Editing an antibody against a KTSC domain

The target is a KTSC domain-containing protein from Thermomonosporaceae, possibly just one domain of it, and the binder is an antibody Fv.

Target sequence: MVLTPISSSHLLAAGYDSTTRTLSVQFKGGEIYQYFEVPGSIYEEMVRAQPHPWSAVNRTLRAGYAYRRLS

Starting design: VH: QVQLVQSGAEVKKPGSSVKVSCKASGGTFSNYLISWVRQAPGQGLEWMGGILPIYDKTNYAQKFQGRVTITADESSAYMELSSLRSEDTAVYYCATDDDSDDYNPLLYWGQGTLVTVSS VL: DIQMTQSPSTLSASVGDRVTITCRASQNVYDYLAWYQQKPGKAPNLLIYKADTLQTGVPSRFSGSGSGTEFTLTISSLQPDDLATYYCQQAFMLYTFGQGTKVEVK

Computed backbone of the complex, before any changes:
């Protein structure tokens, strides 16, 4: 999955794989988190919400999307 | 301004279940991220899980996964804890943010519900 | 889950003392850190969020600092009304509370 740079105070980059419905975000500290079974509309909202993409979606992601830390 | 009102105290036997309710007012209920936090006598606060009703999605702390079920209807959230043990004796709080802060602190708290588990 | 560790567990201080409570996270939580005050028989009250932002109505003698993995709550001059238990809480990935710090009068 390719992460695209994103304008944010918290994120370095984000990416979305529509085939697997997986959202990936990289935080300023370099940590990468994946969220599973995520609708593409959440990623679209992140992109539209620059320079505050994490603030726009973190509450929704906390609501029940399974996740894992890659790094 | 959000107000959270919880159901009354319960006395339960080991092995049974308890369901505590939390009614929210003063905003759009579906937008609240309702969390459940418990506190055993003389102990600290422990987040159990939460629900965002607009998506009908929940998350649980790893410790409670498999024993807790959090649900909601049009005006209330519910927390059900199964297979009760004496160690589950605690005050159970519901709490939420005010939906206006992107840091999502637990700003509004219910009054707490004492659940006593005794044989 | 992200672990939060507070120190000290109990603190005795006199009215007028400067009080400092430390909270450490097991991994980077950035500034997603809140502090709560709880008096016996009451629900917790939010004091500080975003590591250093005072909640409306909280006295200015309370302050927070830190980011990443280490955070501090400071009461510049302890008052009788400040005798309580204090909890830190990360909100970066789910929620996790520290074990609490009880502040007592010496």
């Amino acid at each position: 999955m390719v992460l695209t740079p994103i304008s944010s105070s918290h994120l370095l980059a984000a990416g979305y794989d529509s085939t697997t419905r997986t959202l990936s975000v990289q935080f300023k500290g370099g940590e990468i988190y994946q969220y599973f079974e995520v609708p593409g509309s959440i990623y679209e909202e992140m992109v539209r919400a620059q320079p505050h993409p994490w603030s726009a979606v973190n509450r929704t992601l906390r609501a029940g999307y399974a996740y894992r830390r890659l790094s | 301004q959000v107000q959270l009102v919880q159901s009354g105290a319960e006395v339960k036997k080991p092995g049974s279940s308890v369901k505590v309710s939390c009614k929210a007012s003063g905003g759009t209920f579906s937008n609240y991220l309702i969390s459940w936090v418990r506190q055993a006598p003389g102990q600290g606060l422990e987040w159990m899980g939460g629900i965002l009703p607009i998506y009908d999605k929940t998350n649980y702390a790893q410790k409670f996964q498999g024993r807790v079920t959090i649900t909601a209807d049009e005006s209330s959230a519910y927390m059900e804890l199964s297979s009760l043990r004496s160690e589950d004796t605690a005050v159970y709080y519901c709490a939420t943010d005010d939906d206006s802060d992107d840091y999502n602190p637990l700003l509004y708290w219910g009054q707490g519900t004492l659940v006593t588990v005794s044989s | 889950d992200i672990q939060m560790t507070q120190s000290p567990s109990t603190l005795s201080a006199s009215v007028g003392d400067r009080v400092t409570i430390t909270c450490r996270a097991s991994q980077n939580v950035y500034d997603y850190l809140a502090w709560y005050q709880q008096k016996p028989g009451k629900a917790p009250n939010l004091l500080i969020y975003k590591a250093d932002t005072l909640q409306t109505g909280v006295p200015s003698r309370f302050s927070g600092s830190g980011s990443g993995t280490e955070f501090t709550l400071t009461i510049s001059s302890l008052q009788p009304d400040d005798l309580a238990t204090y909890y830190c809480q990360q909100a970066f990935m789910l929620y996790t509370f520290g074990q609490g710090t009880k502040v007592e009068v010496k």

Residues marked HC or LC belong to the antibody's heavy or light chain, numbered sequentially along each, and all others belong to the target. Every structure here, and every gain, loss or tie, is a computational estimate rather than a measurement.

The heavy chain sits mainly on the target's helical stretch from W54 to G64. HC D97 and HC D99 form salt bridges with R59, while CDR-H2 lies against T60, A63 and G64. The light chain covers neighbouring strands, with LC Y30 at F27 and E31 and LC M93 among F27, Y33, Y35 and Y67. Both chains hydrogen-bond to R62. This design is the first lead.

Trial 1. HC N104→S with LC Y32→F is predicted to be harmless, and the lead stays. In CDR-H3, serine still hydrogen-bonds to R62 but no longer rests on R59. In CDR-L1, phenylalanine keeps the ring against H10 and W54, giving up the hydrogen bond to W54. HC D99 also loses its salt bridge, so the interface seems to have some slack.

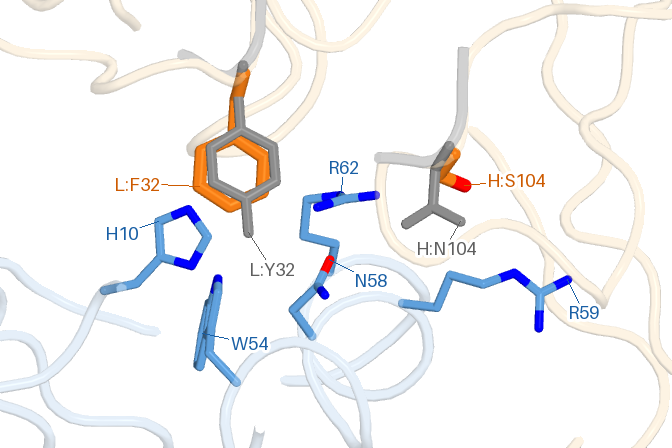
LC Y32→F and HC N104→S near H10, W54, R59 and R62, with old side chains gray, new ones orange and target residues blue. The close-ups each come from a single predicted structure, whose polar contacts are dashed; a bond that most other predictions lack is treated as absent in the text.

Trial 2. Pairing HC N104→S with LC D31→L is predicted to be neutral and is not adopted. This time serine keeps the R59 packing and drops the R62 bond, suggesting that neither contact is essential. The CDR-L1 aspartate only grazes H10, and leucine finds no lasting partner.

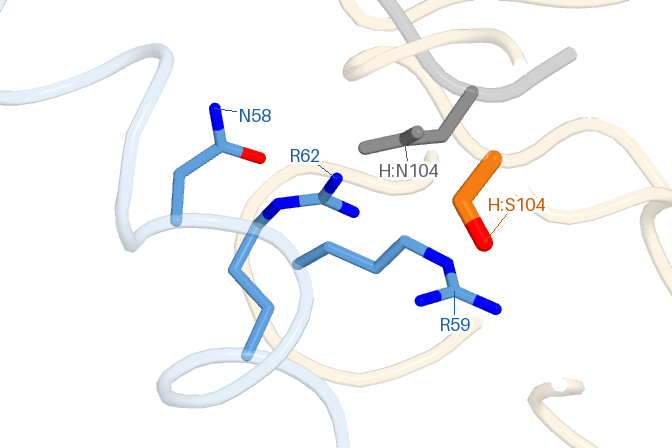
HC N104→S beside N58, R59 and R62.

Trial 3. HC Y55→I and HC K57→R, both in CDR-H2, are predicted to stabilize the complex and become part of the current lead. Isoleucine only brushes T60, where tyrosine had packed. Arginine exchanges lysine's A63 contact for Y65, stays on G64 and hydrogen-bonds to its backbone. A guanidinium group suits the exposed carbonyls at a helix end, which may explain the gain, though the edits are not tested separately.

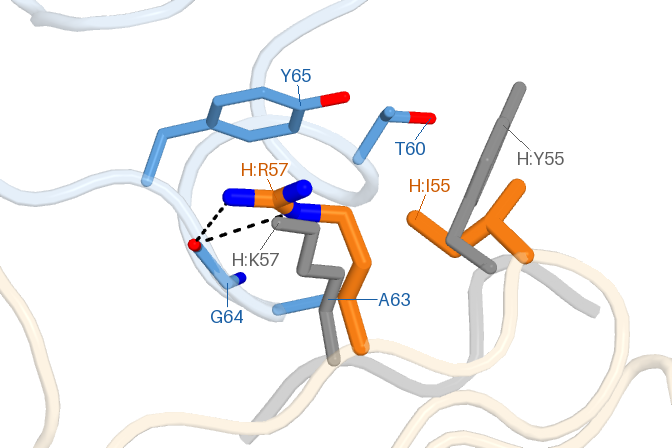
HC K57→R and HC Y55→I with T60, A63, G64 and Y65.

Trial 4. LC Y30→D with LC F92→W is predicted to be very harmful and is discarded. Tyrosine packs against F27 and E31 and hydrogen-bonds to E31 and the G29 backbone. Aspartate loses all of this, and its charge probably suits the acidic E31 poorly. In CDR-L3, tryptophan keeps F27 but leaves Y33.

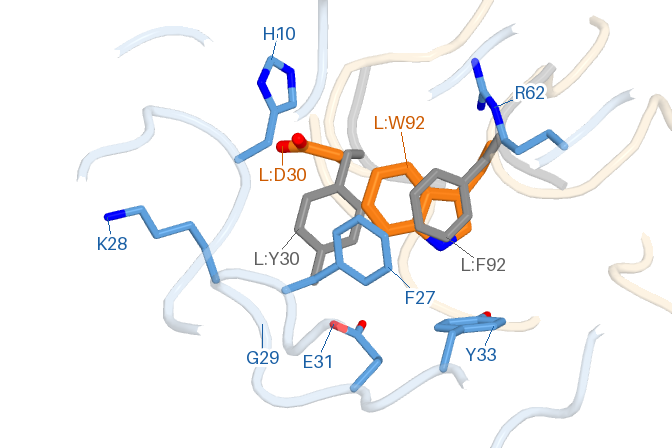
LC Y30→D and LC F92→W around F27, G29, E31 and Y33.

Trial 5. HC T58→S plus LC M93→Y is predicted to destabilize the complex greatly, so the lead stands. The variant cannot be placed reliably on the target, leaving its contacts unknown. The CDR-H2 threonine only skims A63 and G64, whereas the CDR-L3 methionine nestles among aromatic rings. A rigid tyrosine may fit there less easily than a flexible chain.

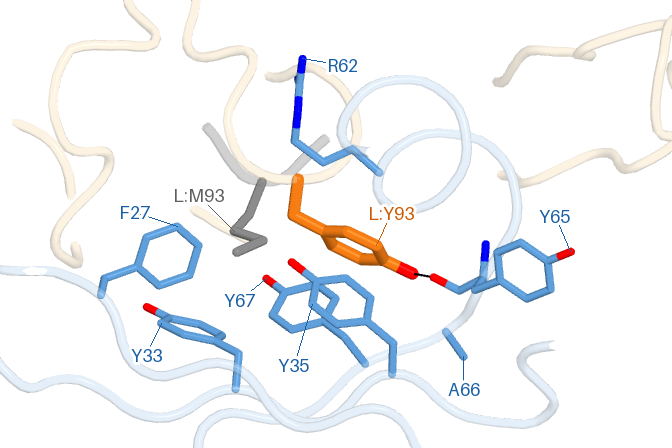
LC M93→Y among F27, Y33, Y35 and Y67.

Trial 6. HC N104→H and LC F92→V are predicted to do severe harm and are dropped. Again no trustworthy binding geometry emerges. Histidine may crowd the spot beside R59 that accepts asparagine or serine, or valine may be too short to replace phenylalanine against F27 and Y33.

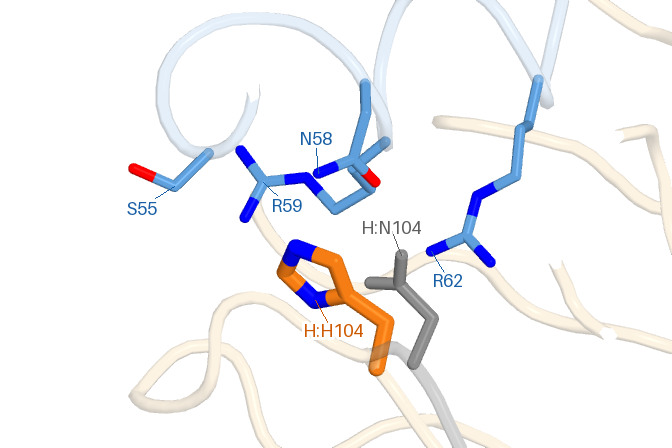
HC N104→H near S55, N58, R59 and R62.

Trial 7. LC Q27→N with LC F92→L is predicted to be helpful, and both edits are kept. In CDR-L1, glutamine's hydrogen bonds to Y33 and R69 give way to simple packing on R69. Leucine holds F27 and releases Y33. Elsewhere, HC L33 settles on R59 and HC N59 bonds to the Y65 backbone. The edited residues themselves lose contacts, so the benefit may come from better seating of the whole antibody.

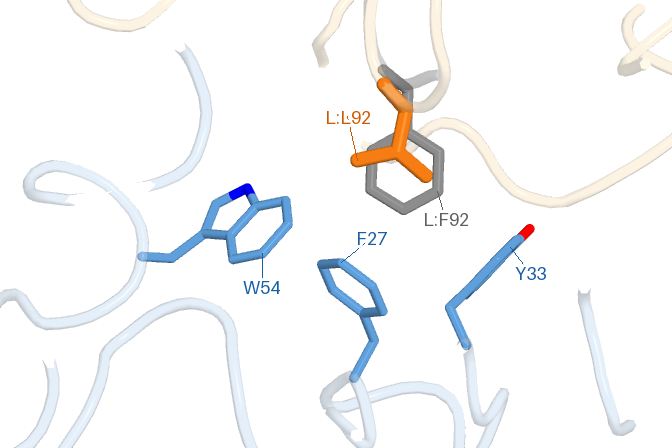
LC F92→L beside F27, Y33 and W54.

Trial 8. HC D102→W together with LC N28→K is predicted to be strongly destabilizing and is rejected. The CDR-H3 aspartate hydrogen-bonds to S55 and, through its backbone, to N58, while the CDR-L1 asparagine bonds to E31. Both replacements make only glancing contact. Lysine forms no salt bridge with E31, a reminder that opposite charges also need suitable geometry.

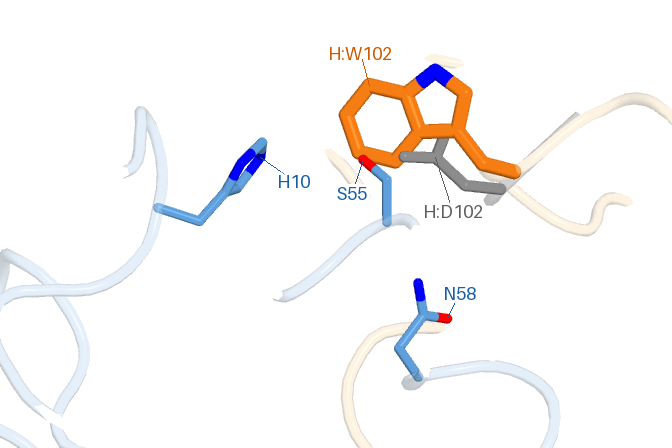
HC D102→W near H10, S55 and N58.

Trial 9. HC R57→Y and LC M93→R are predicted to be very harmful, and neither is retained. No dependable complex is modelled. The pair removes the arginine that bonds to the G64 backbone and puts a charge where methionine fills an aromatic patch. Either could be costly.

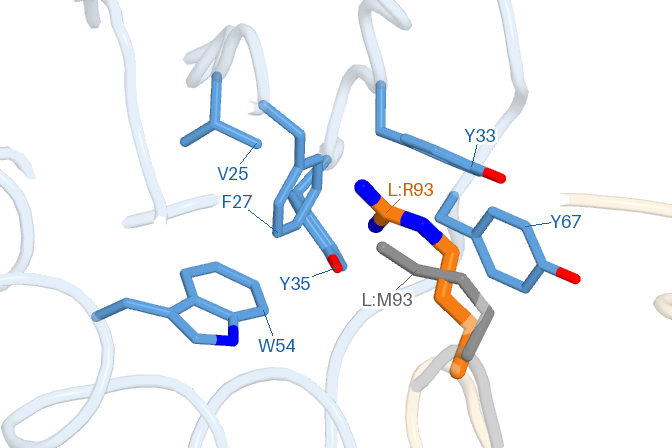
LC M93→R, laid onto the earlier design's pose, among F27, Y33, Y35 and Y67.

Trial 10. HC Y32→N with LC L94→F is predicted to destabilize the complex sharply, leaving the lead unchanged. The CDR-H1 position hardly reaches R59 before or after, and in CDR-L3 phenylalanine packs on R62 and Y67 just as leucine does. These contacts do not explain the result, though HC L33 and HC D99 stop packing on R59 and HC N59 loses Y65.

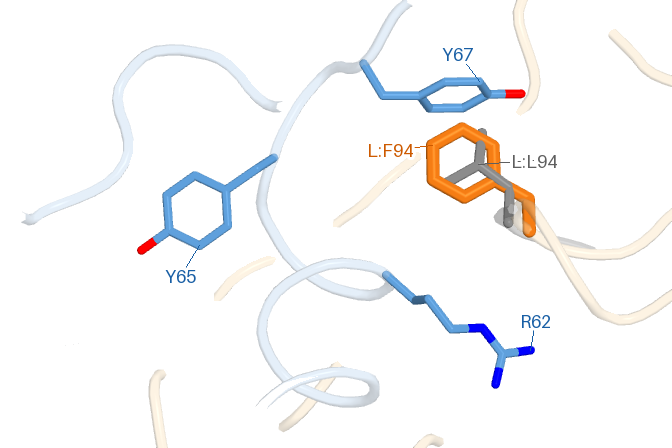
LC L94→F beside R62, Y65 and Y67.

Trial 11. For LC Y30→F with LC M93→L, the prediction is a large destabilization, and the pair is set aside. Phenylalanine still meets F27, but without a hydroxyl it loses the bonds to G29 and E31. Branched leucine keeps Y33 and Y67 yet misses F27 and Y35. Both edits look conservative, but each removes specific contacts.

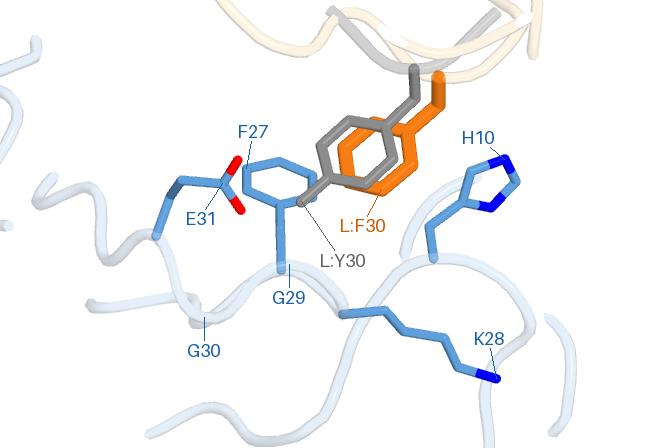
LC Y30→F near H10, F27, G29 and E31.

Trial 12. HC L33→I plus LC L94→F is predicted to be highly harmful and goes no further. In CDR-H1, isoleucine keeps leucine's contacts with R59 and A63, and phenylalanine again keeps R62 and Y67. However, HC N59 loses its Y65 bond and its packing on A63. The Y65 loss echoes trial 10, hinting that the larger LC residue disturbs the neighbouring heavy chain.

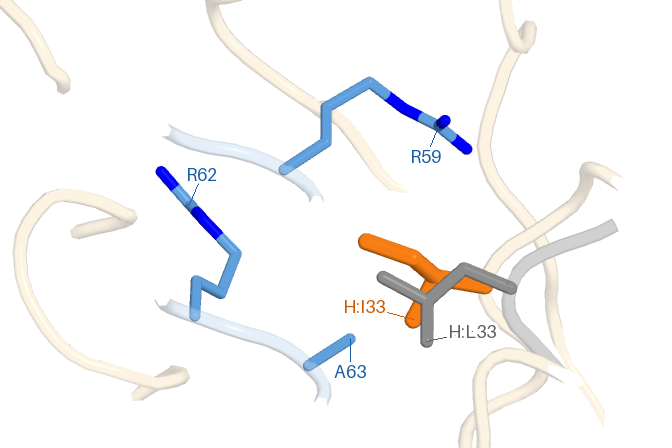
HC L33→I against R59, R62 and A63.

Trial 13. HC L33→R and HC I55→V are predicted to destabilize the complex substantially, so the current lead holds. Arginine reaches the R62 backbone but abandons the packing on R59 and A63, and may be repelled by the target's arginines. Valine, like isoleucine, scarcely meets T60, making the arginine the likelier cause.

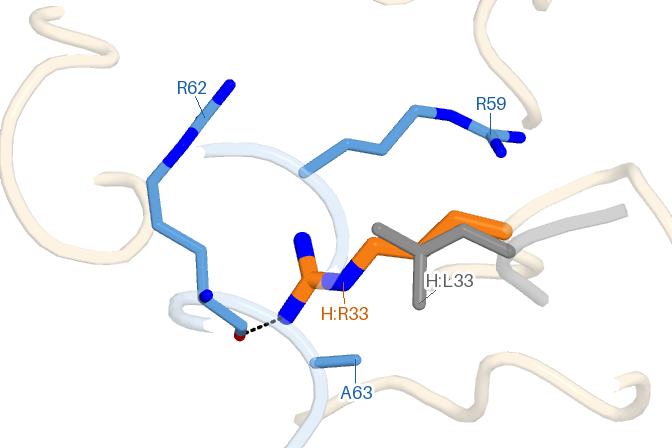
HC L33→R near R59, R62 and A63.

Trial 14. HC N31→I with HC N59→T is predicted to be very harmful and is not carried forward. The CDR-H1 position loses its backbone bond to R59. In CDR-H2, threonine still hydrogen-bonds along the target backbone from R62 to G64, but lacks asparagine's reach to Y65 and its packing on A63 and G64. Plentiful hydrogen bonds evidently do not guarantee a good fit.

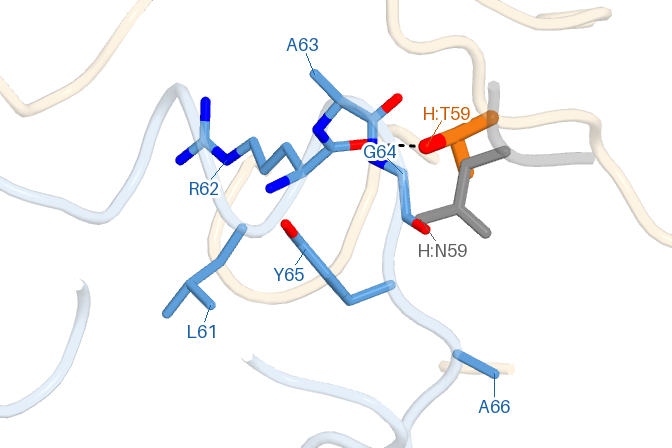
HC N59→T along R62, A63, G64 and Y65.

Trial 15. HC Y103→R and HC L106→F, both in CDR-H3, are predicted to stabilize the complex and join the lead. Arginine, like tyrosine, only grazes H10 and R62, and neither leucine nor phenylalanine has a steady target contact. Any effect is probably indirect, perhaps through loop shape. LC D1 gains a hydrogen bond to Y67 and LC Y95 one to R62, while LC Y32 loses its bond to H10.

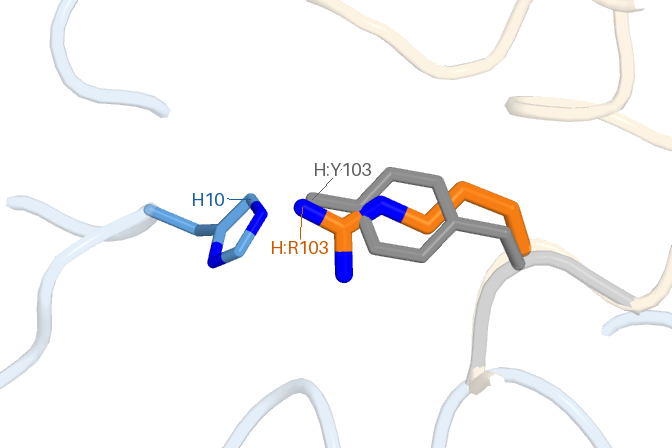
HC Y103→R near H10.

Trial 16. HC D102→N with LC Y32→F is predicted to leave stability about unchanged, and the lead remains. Asparagine lets go of S55. Phenylalanine loses the W54 hydrogen bond but packs on H10, W54 and N58. As in trial 1, the ring seems to matter more than its hydroxyl.

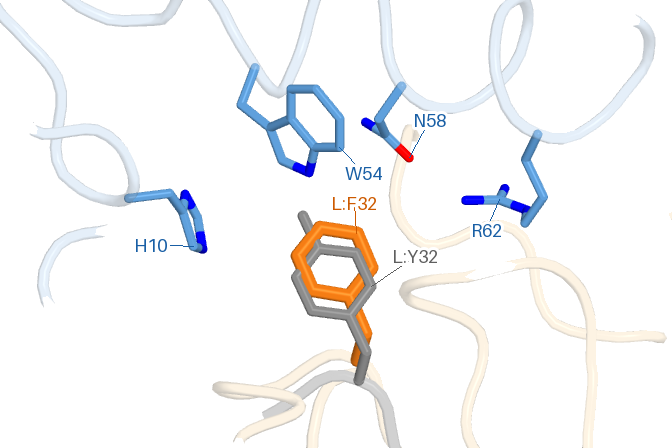
LC Y32→F with H10, W54, N58 and R62.

The best design is the lead from trial 15, carrying HC Y55→I, K57→R, Y103→R and L106→F, and LC Q27→N and F92→L. It is predicted to form a far more stable complex than the start, with a confidently modelled interface.

Final design: VH: QVQLVQSGAEVKKPGSSVKVSCKASGGTFSNYLISWVRQAPGQGLEWMGGILPIIDRTNYAQKFQGRVTITADESSAYMELSSLRSEDTAVYYCATDDDSDDRNPFLYWGQGTLVTVSS VL: DIQMTQSPSTLSASVGDRVTITCRASNNVYDYLAWYQQKPGKAPNLLIYKADTLQTGVPSRFSGSGSGTEFTLTISSLQPDDLATYYCQQALMLYTFGQGTKVEVK

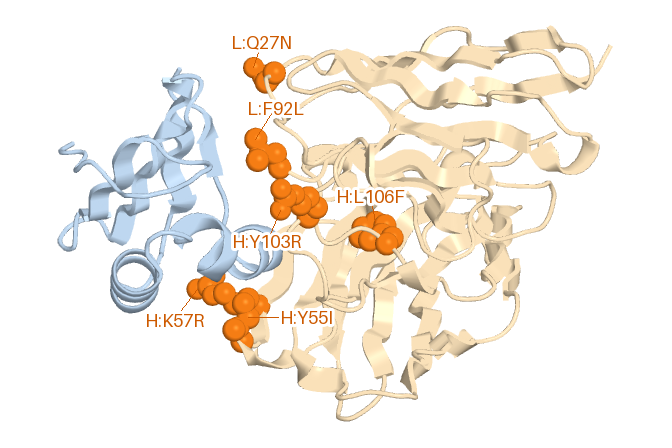
The final complex, with the target pale blue, the binder pale orange and side chains that differ from the start as orange spheres.

Because edits come in pairs, preferences at single positions are inferences. Along the target's helix, the predictions favor acidic HC D97 and HC D99 facing R59, leucine at HC 33 against R59 and A63, and hydrogen-bonding HC N59 and HC R57 reading the backbone from R62 to Y65. On the strands, they favor flexible LC M93 in the aromatic patch, leucines at LC 92 and LC 94, and LC Y30, whose ring meets F27 while its hydroxyl serves G29 and E31.

Small polar residues appear sufficient at HC 102 and HC 104, as does either tested aromatic ring at LC 32. The predictions argue against extra bulk at LC 94, HC 102 or HC 104, charge at HC 33, LC 30 or LC 93, and even mild-looking swaps that give up the contacts of LC Y30 and LC M93.